Researcher: The target is [ribosomal protein bS18]-alanine N-acetyltransferase from Actinomycetes.

Target sequence: MTIELGPLRRRDIRRCAELEAILFVGDDPWPESAFRAELESSHLHYLAARDGRTLVGYGGISRLGHHEPEYEIHTIGVDPAYQKRGIGQRLLDGLLAHADQDPGPIFLEVRTDNEAAIALYRGTGFETVGVRKRYYPGSGADAFTMKRPGRLG

Starting minibinder: NLEEVVVTVKTEEELERKVKEIIKSGKAVKIRLYVIYSRNGHGYIKVRDADGYVWNVKLHRFFDRLLRQ

A model of the two together, with the target as the first chain:
């Protein structure tokens, strides 16, 4: 039971889309083509969590701007069978460490009723800075926009 | 009647400048952006900045950044 973090690879894309379909039922999960488009960009950083050869988690962060960078977390997912083992935290920490090499604020959207994800983000310095009403049209759910400051004041 | 004006931009900074000019002018305009993929109706666009840097970014995040003073 050794979970290793490393770069997300093209061979992982199908499994990412499968996990997306499980994890984000009703919230328009990403298909393979979206993950492929993400991996083609030179300024997105994607991590995989693997149990041996099996992908059990993924996460990605995008950099906005060469000067005065800002970042956006696009997705973080963990296989339901592997949840509550700290894998989500490890993925998030890896994305933040990447962004902190050239610090800037980091943004994300999360369902207002996703208490576990909100707690995870707050534990790493994200705070709610806005609400986007009916962000998830299938369910009608709202999203918090959360922001982590990128530099010390 | 809306007036259609087609403007081509190559960079985020150029787009930002053009959008700010339009807002200051008070003219009604229609802007088309090419969305490369989406989730929950929120599009992701590919943007090239003045230094040739290319990103994939949520459209609403791009505009929030663009219109910030």
């Amino acid at each position: 039971m050794t979970i290793e973090l490393g770069p997300l690879r093209r061979r992982d894309i199908r499994r990412c889309a499968e996990l997306e379909a499980i994890l984000f039922v009703g919230d328009d999960p990403w298909p393979e083509s979206a993950f492929r488009a993400e991996l083609e960009s030179s300024h997105l950083h994607y991590l995989a969590a693997r149990d041996g050869r099996t992908l059990v988690g993924y996460g990605g962060i995008s950099r906005l701007g060469h000067h005065e960078p800002e970042y956006e977390i696009h997705t973080i997912g963990v296989d339901p069978a592997y949840q509550k083992r700290g894998i989500g935290q490890r993925l998030l920490d890896g994305l933040l460490a990447h962004a902190d090499q050239d610090p800037g604020p980091i943004f994300l959207e999360v369902r207002t009723d996703n208490e576990a994800a909100i707690a995870l983000y707050r534990g790493t310095g994200f705070e709610t800075v806005g609400v986007r009403k009916r962000y998830y049209p299938g369910s009608g759910a709202d999203a918090f926009t959360m922001k982590r400051p990128g530099r010390l004041g | 009647n809306l007036e259609e004006v087609v403007v081509t931009v190559k960079t985020e900074e150029e787009l930002e400048r053009k959008v700010k000019e339009i807002i200051k002018s008070g003219k009604a305009v229609k802007i088309r952006l090419y969305v490369i993929y989406s989730r929950n109706g929120h599009g992701y666009i590919k943007v090239r900045d003045a230094d040739g840097y290319v990103w994939n970014v949520k459209l609403h995040r791009f505009f929030d950044r663009l219109l910030r003073q």

Modeller: All structures and binding effects here are computed predictions, not experimental findings.

Researcher: Does the binder mutant Asn40Glu/Asp49Gly/Arg61Lys bind more tightly than the starting design, our template?

Modeller: No; predicted binding is weaker. In the template, Asn40 hydrogen-bonds to the target's backbone at Asp27 and Asp28, Asp49 grazes its His66, and helical Arg61 forms salt bridges with its Glu72 and Glu109. Glu40 might be repelled by those aspartates, but the mutant has no reliable pose to confirm this.

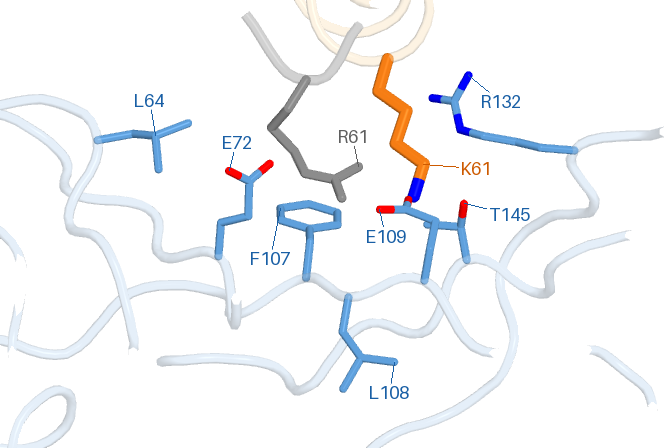
Arg61Lys overlaid on the template's pose near Glu72 and Glu109, with the old side chain gray, the new orange and target residues blue. Here and below, any dashes link polar atoms that lie close in one sampled model; the discussion ignores those that don't recur across predictions.

Researcher: What is your estimate for His60Asp/Arg68Lys?

Modeller: It weakens binding, by this estimate. On the binder's second helix, His60 hydrogen-bonds to target Arg132 and Tyr135, while Arg68 pairs with target Glu70. The mutant cannot be placed confidently, so the cause is unclear.

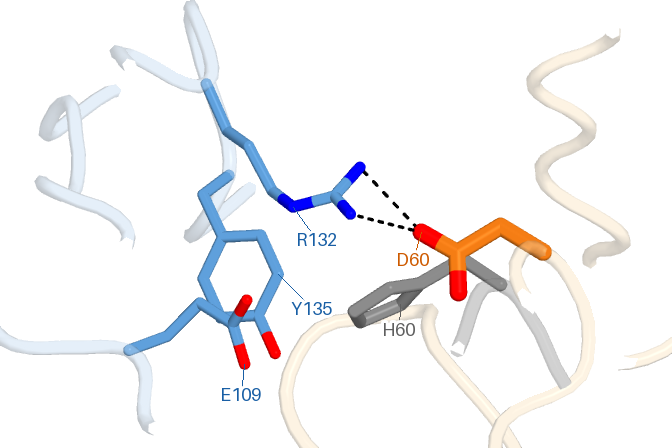
His60Asp near target Glu109, Arg132 and Tyr135.

Researcher: Does Asp51Asn/Arg61Glu/Arg65Phe raise, lower or preserve binding?

Modeller: It lowers predicted binding. The template's Asp51 touches target His66, while Arg61 and Arg65 pair with target glutamates. No dependable pose emerges, but reversing one positive charge and removing another probably suits that acidic patch poorly.

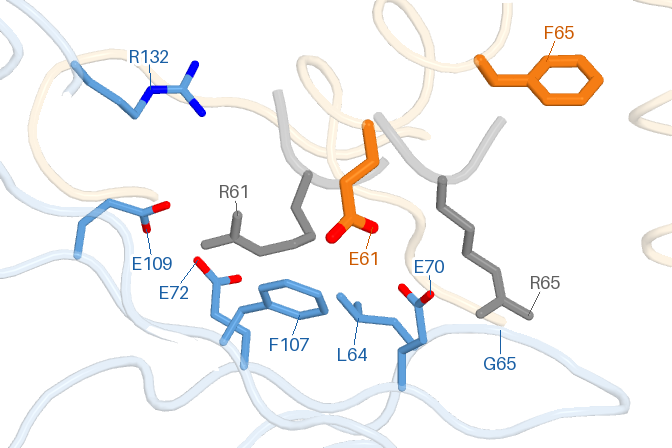
Arg61Glu/Arg65Phe near target Glu70, Glu72 and Glu109.

Researcher: Is Trp55Asp/Asn56Leu/Arg65His expected to keep, gain or lose binding?

Modeller: It is likely to lose binding, and its pose is uncertain. The binder's Trp55 and Asn56 lie on a strand contacting target Leu64 and Ser62, respectively. Aspartate would cover that leucine poorly, and histidine would probably weaken the salt bridge to target Glu70.

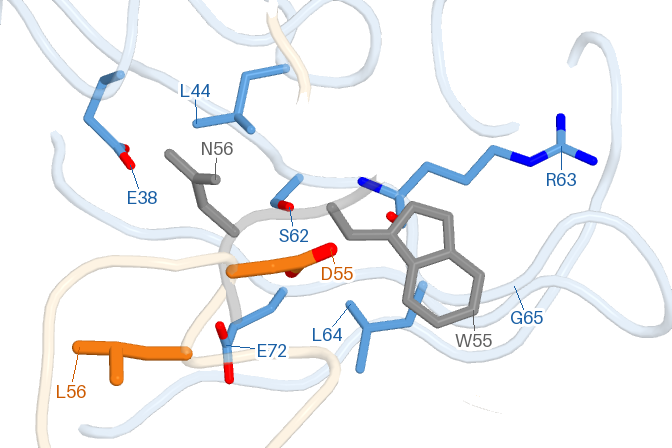
Asn56Leu/Trp55Asp overlaid on the template's pose near target Ser62 and Leu64.

Researcher: Does Tyr37Leu/Tyr44Leu/Trp55Phe bind more tightly than the template?

Modeller: Yes, it is predicted to, and becomes the template. Among these strand positions, Leu37 gives up tyrosine's contacts, including a hydrogen bond to target Glu38. The binder's Leu44 still meets target Trp30 and His74, and Phe55 keeps target Leu64 and Gly65 but leaves His43. The pose shifts: binder Arg39 disengages, and His42 reaches target Asp28 and Pro31. Smaller side chains may permit better seating, though none earns individual credit.

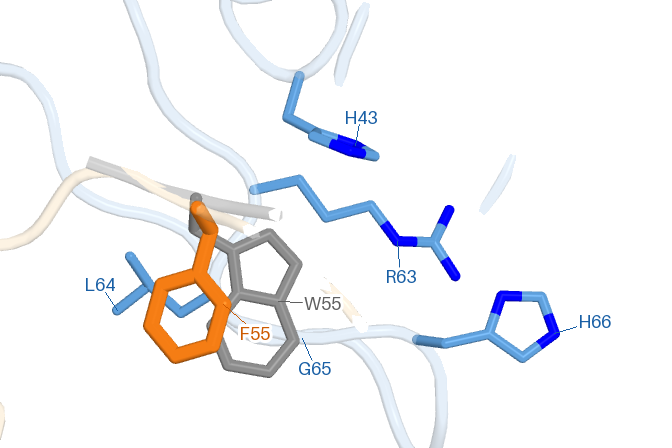
Trp55Phe near target His43, Leu64 and Gly65.

Researcher: How do you estimate Leu33Asp/Arg39Ile affects binding?

Modeller: It strengthens it greatly, by this estimate, and both substitutions join the template. Neither loop position 33 nor strand position 39 steadily touches the target, before or after. Elsewhere, binder His42 gains a hydrogen bond to target Asp28's backbone, and binder Glu12 pairs with target Arg132, replacing bonds from His60 and Asp64. The benefit seems indirect, and the contacts do not explain its size.

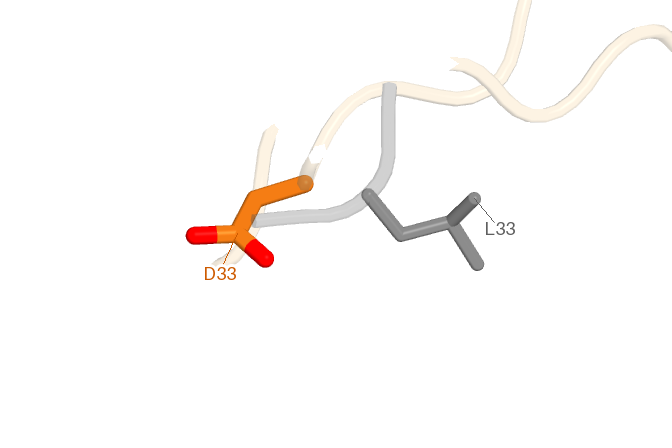
Leu33Asp, with no target residue close enough to draw.

Researcher: Is binding raised, lowered or preserved by Tyr53Thr/Asn56Ala/Arg65Phe?

Modeller: Sharply lowered, in the prediction. Thr53 retains only a touch on target His43, where tyrosine hydrogen-bonded and also reached Gly65 and His66. Ala56 keeps the backbone bond to target Ser62 but loses Glu38 and Leu44. Phe65 gives up the salt bridge to target Glu70. These polar losses probably add up.

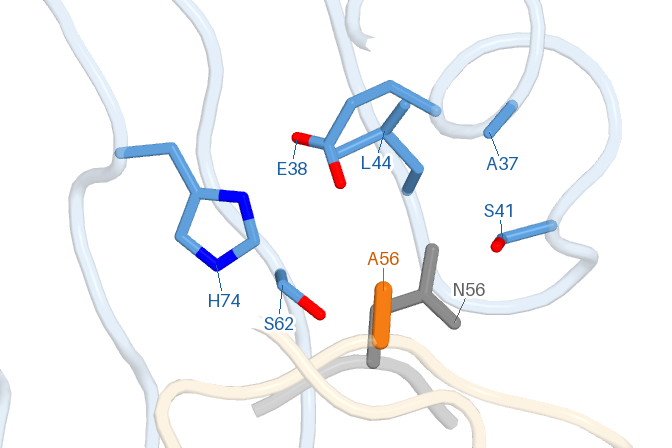
Asn56Ala near target Glu38, Leu44 and Ser62.

Researcher: Should Val57Asn/Arg61Phe keep, gain or lose binding?

Modeller: It is likely to lose a great deal. On the strand, Asn57 keeps valine's contact with target Leu64 and adds a hydrogen bond to Glu72. Phe61 still touches target Phe107 but cannot form salt bridges with Glu72 and Glu109, suggesting that bulk cannot replace charge here.

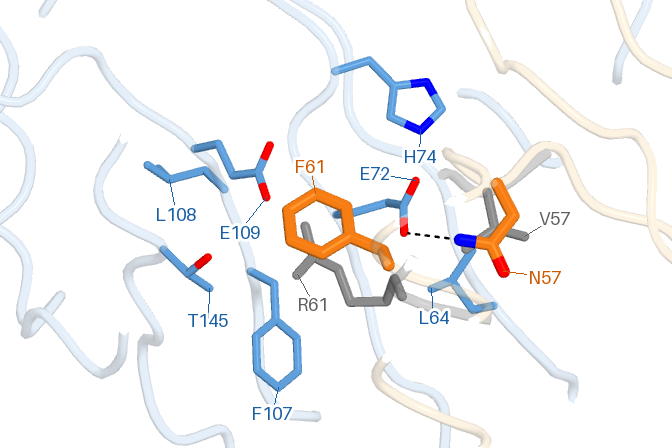
Arg61Phe/Val57Asn near target Leu64, Glu72, Phe107 and Glu109.

Researcher: Does His42Asp/Lys58Leu outperform the template?

Modeller: No; predicted binding is much weaker. In the binder's loop, Asp42 loses histidine's hydrogen bonds to target Asp28 and only skims that region, perhaps repelled by like charge. Leu58 keeps the strand's backbone bond to target Glu72, but loses lysine's salt bridge to Glu109 and hydrogen bond to Tyr135.

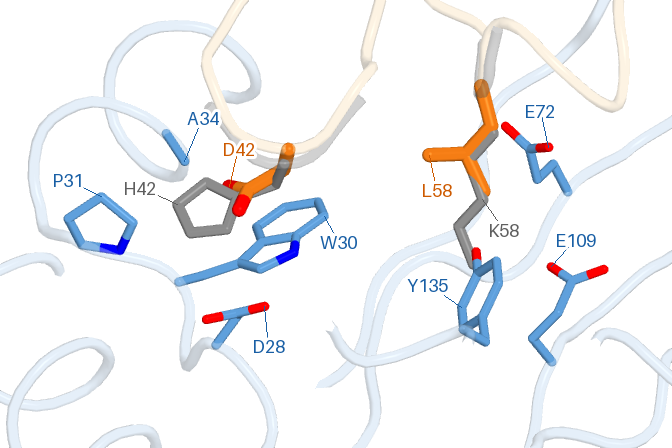
His42Asp/Lys58Leu near target Asp28, Trp30, Glu109 and Tyr135.

Researcher: What is your best estimate for His42Phe/Tyr53Asp/His60Ala?

Modeller: It preserves binding, by this estimate, and the template stays. Phe42 touches target Asp28 without hydrogen bonds, and Ala60 retains only target Arg132. Asp53 trades target His43 for hydrogen bonds to His66, while binder Asp64 replaces Glu12 as Arg132's partner. The new bonds may offset the losses.

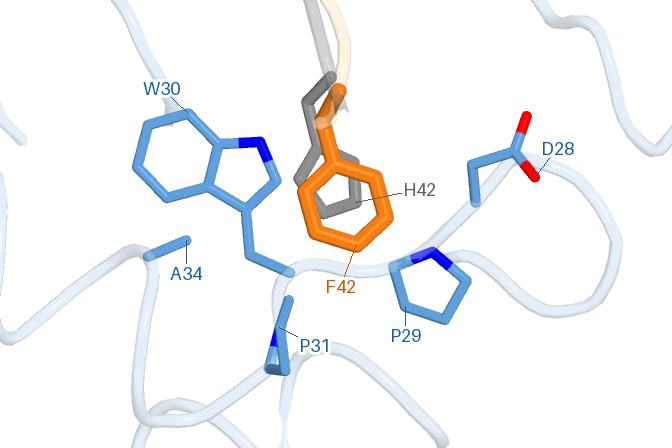
His42Phe near target Asp28, Trp30 and Pro31.

Researcher: Does Tyr53Arg/Lys58Phe/Arg61Lys raise, lower or preserve binding?

Modeller: It lowers predicted binding severely, with no trustworthy pose. Both binder residues that pair with target Glu109 change, one losing its charge, and arginine replaces the ring beside target His43 and His66. Any of these could contribute.

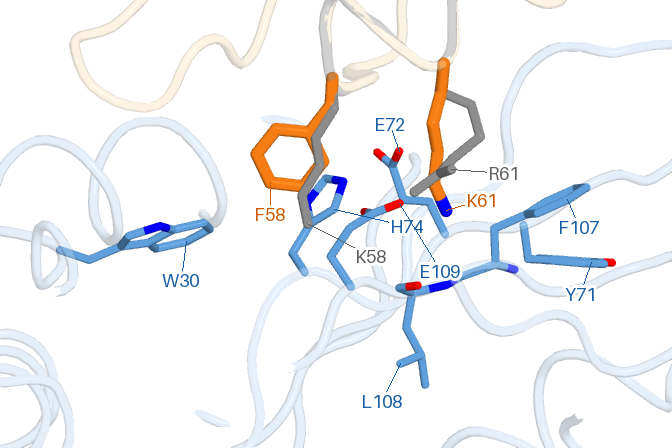
Arg61Lys/Lys58Phe overlaid on the template's pose near target Glu72, Phe107 and Glu109.

Researcher: What do you expect of Asp49Asn/Asp51Asn/Tyr53Asn?

Modeller: It is likely to lose binding. Asn49 drops a marginal contact, Asn51 loses aspartate's hydrogen bonds to target His66 and His67, and Asn53 touches only His43. Aspartate may be the better hydrogen-bond acceptor for this histidine-bearing target loop.

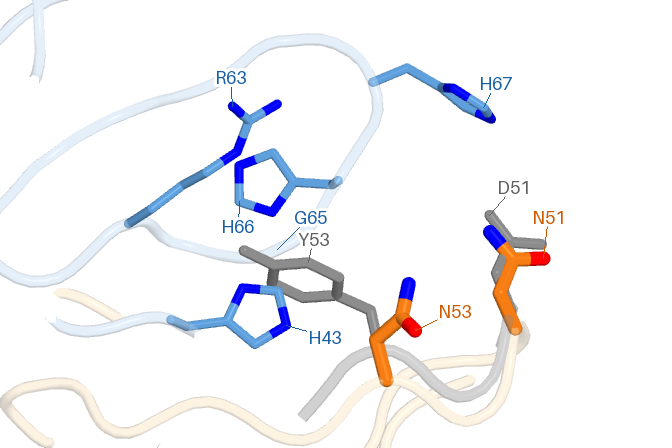
Tyr53Asn/Asp51Asn near target His43, His66 and His67.

Researcher: Does Arg61Lys/Arg68His bind more tightly than the template?

Modeller: No; modelled binding is weaker. Lys61 stays against target Leu64 and Phe107, but pairs with Glu70 instead of Glu72 and Glu109. His68 loses arginine's bridge to target Glu70. Charge alone seems insufficient at 61, where arginine's longer, forked side chain can span both glutamates.

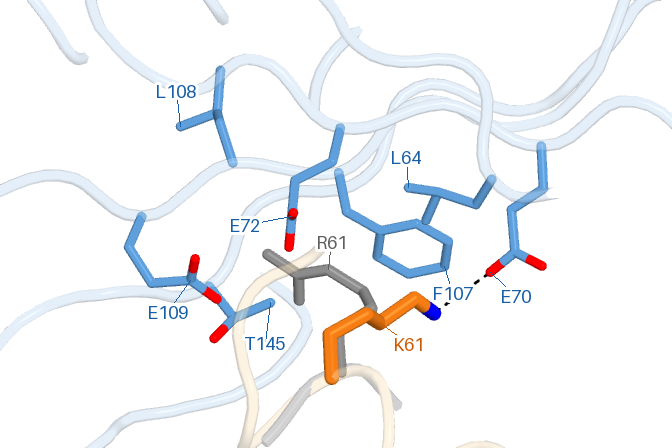
Arg61Lys near target Glu70, Glu72 and Glu109.

Researcher: Would you estimate that Tyr53Glu/Arg65Tyr strengthens, weakens or preserves binding?

Modeller: It weakens it, by this estimate. Glu53 still hydrogen-bonds to target His43 but leaves Gly65 and His66. Tyr65 touches target Leu64 and Glu70 without arginine's backbone bond or salt bridge. Either loss may matter.

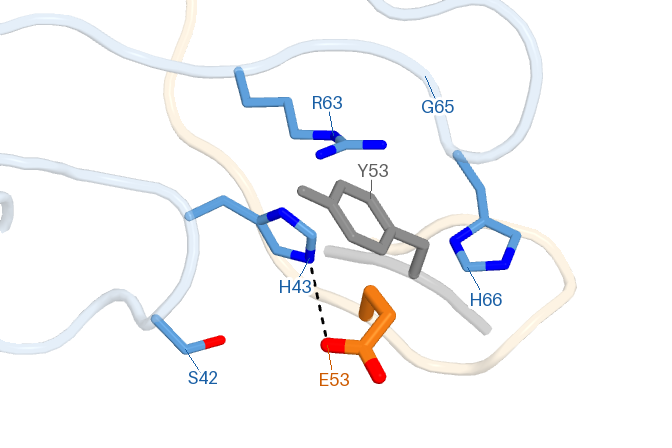
Tyr53Glu near target His43, Gly65 and His66.

Researcher: Is binding raised, lowered or preserved by Glu12Arg/Gly41Ser/Phe55Gln?

Modeller: Greatly lowered, according to the prediction. On the binder's first helix, Arg12 turns a salt bridge with target Arg132 into a meeting of like charges. Loop residue Ser41, like glycine, just brushes target Asp28. Gln55 hydrogen-bonds to target Gly65's backbone but presumably offers Leu64 a poorer hydrophobic partner.

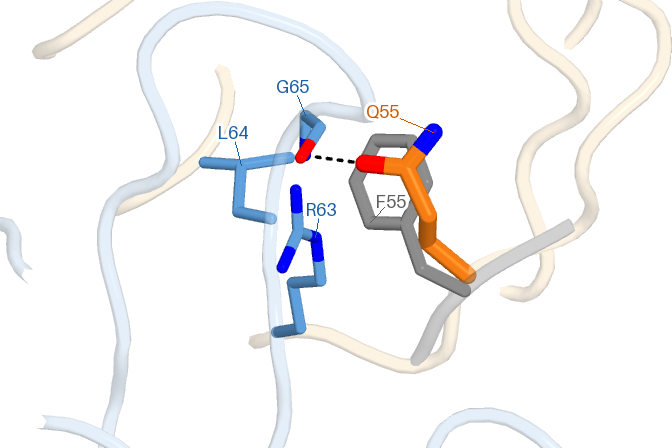
Phe55Gln near target Arg63, Leu64 and Gly65.

Researcher: Is Leu44Ile/Arg61Ile expected to keep, gain or lose binding?

Modeller: It is likely to lose heavily. The binder's Ile44 preserves contact with target Trp30 and His74, whereas Ile61 retains only Phe107. Losing both of arginine's salt bridges is the likelier cause.

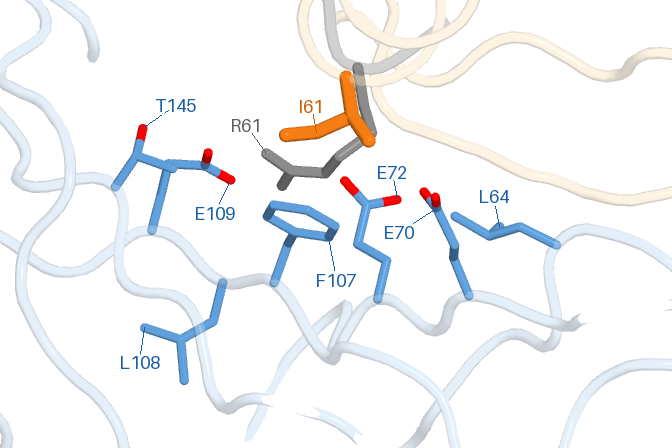
Arg61Ile near target Glu72, Phe107 and Glu109.

Researcher: Does Glu12Arg/Asn56Gln/Arg65Lys bind more tightly than the template?

Modeller: No; computed binding is weaker. Gln56 keeps asparagine's contacts. Lys65 holds target Glu70 but releases Leu64, and Arg12 faces target Arg132, whose repulsion may contribute.

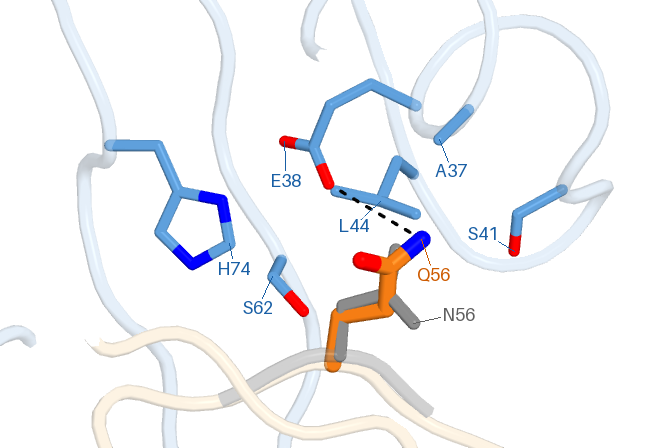
Asn56Gln near target Glu38, Leu44 and Ser62.

Researcher: Which design is best overall, and what does this target want?

Modeller: The template carrying Leu33Asp/Tyr37Leu/Arg39Ile/Tyr44Leu/Trp55Phe has a confident interface and far better predicted binding than the start.

Final sequence: NLEEVVVTVKTEEELERKVKEIIKSGKAVKIRDYVILSINGHGLIKVRDADGYVFNVKLHRFFDRLLRQ

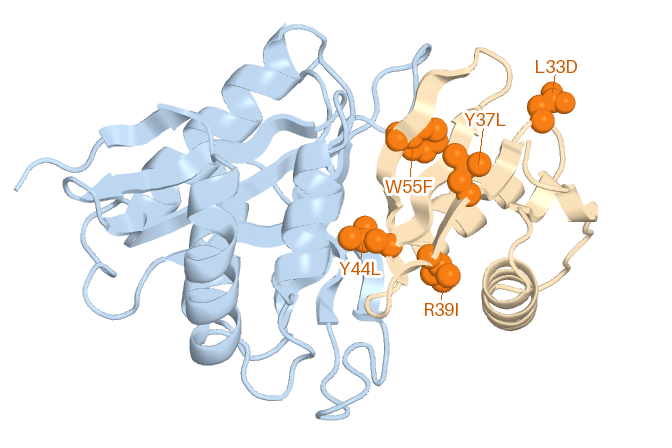
The final complex, with the target pale blue, the binder pale orange and side chains changed from the start as orange spheres.

Modeller: The predictions favor positive binder residues facing the target's acidic patch: Lys58 and Arg61 for Glu109 and Glu72, and Arg65 and Arg68 for Glu70. They also favor a strand whose backbone bonds to target Ser62 and Glu72, with hydrophobic Phe55 and Val57 against target Leu64 and an amide at 56 for target Glu38. Binder Leu44 supplies a compact hydrophobic partner for target Trp30 and His74.

Around the edges, they favor an acidic partner for target Arg132, and Asp51 and Tyr53 for the target's histidines. Binder positions 42, 53 and 60 tolerate one combined change, so they appear more adaptable.

The predictions argue against replacing Arg61, even with lysine, removing the charges at 58 or 65, making 55 polar, and placing like charges opposite target Arg132 or Asp28. Every mutant combines substitutions, so these individual preferences remain inferences.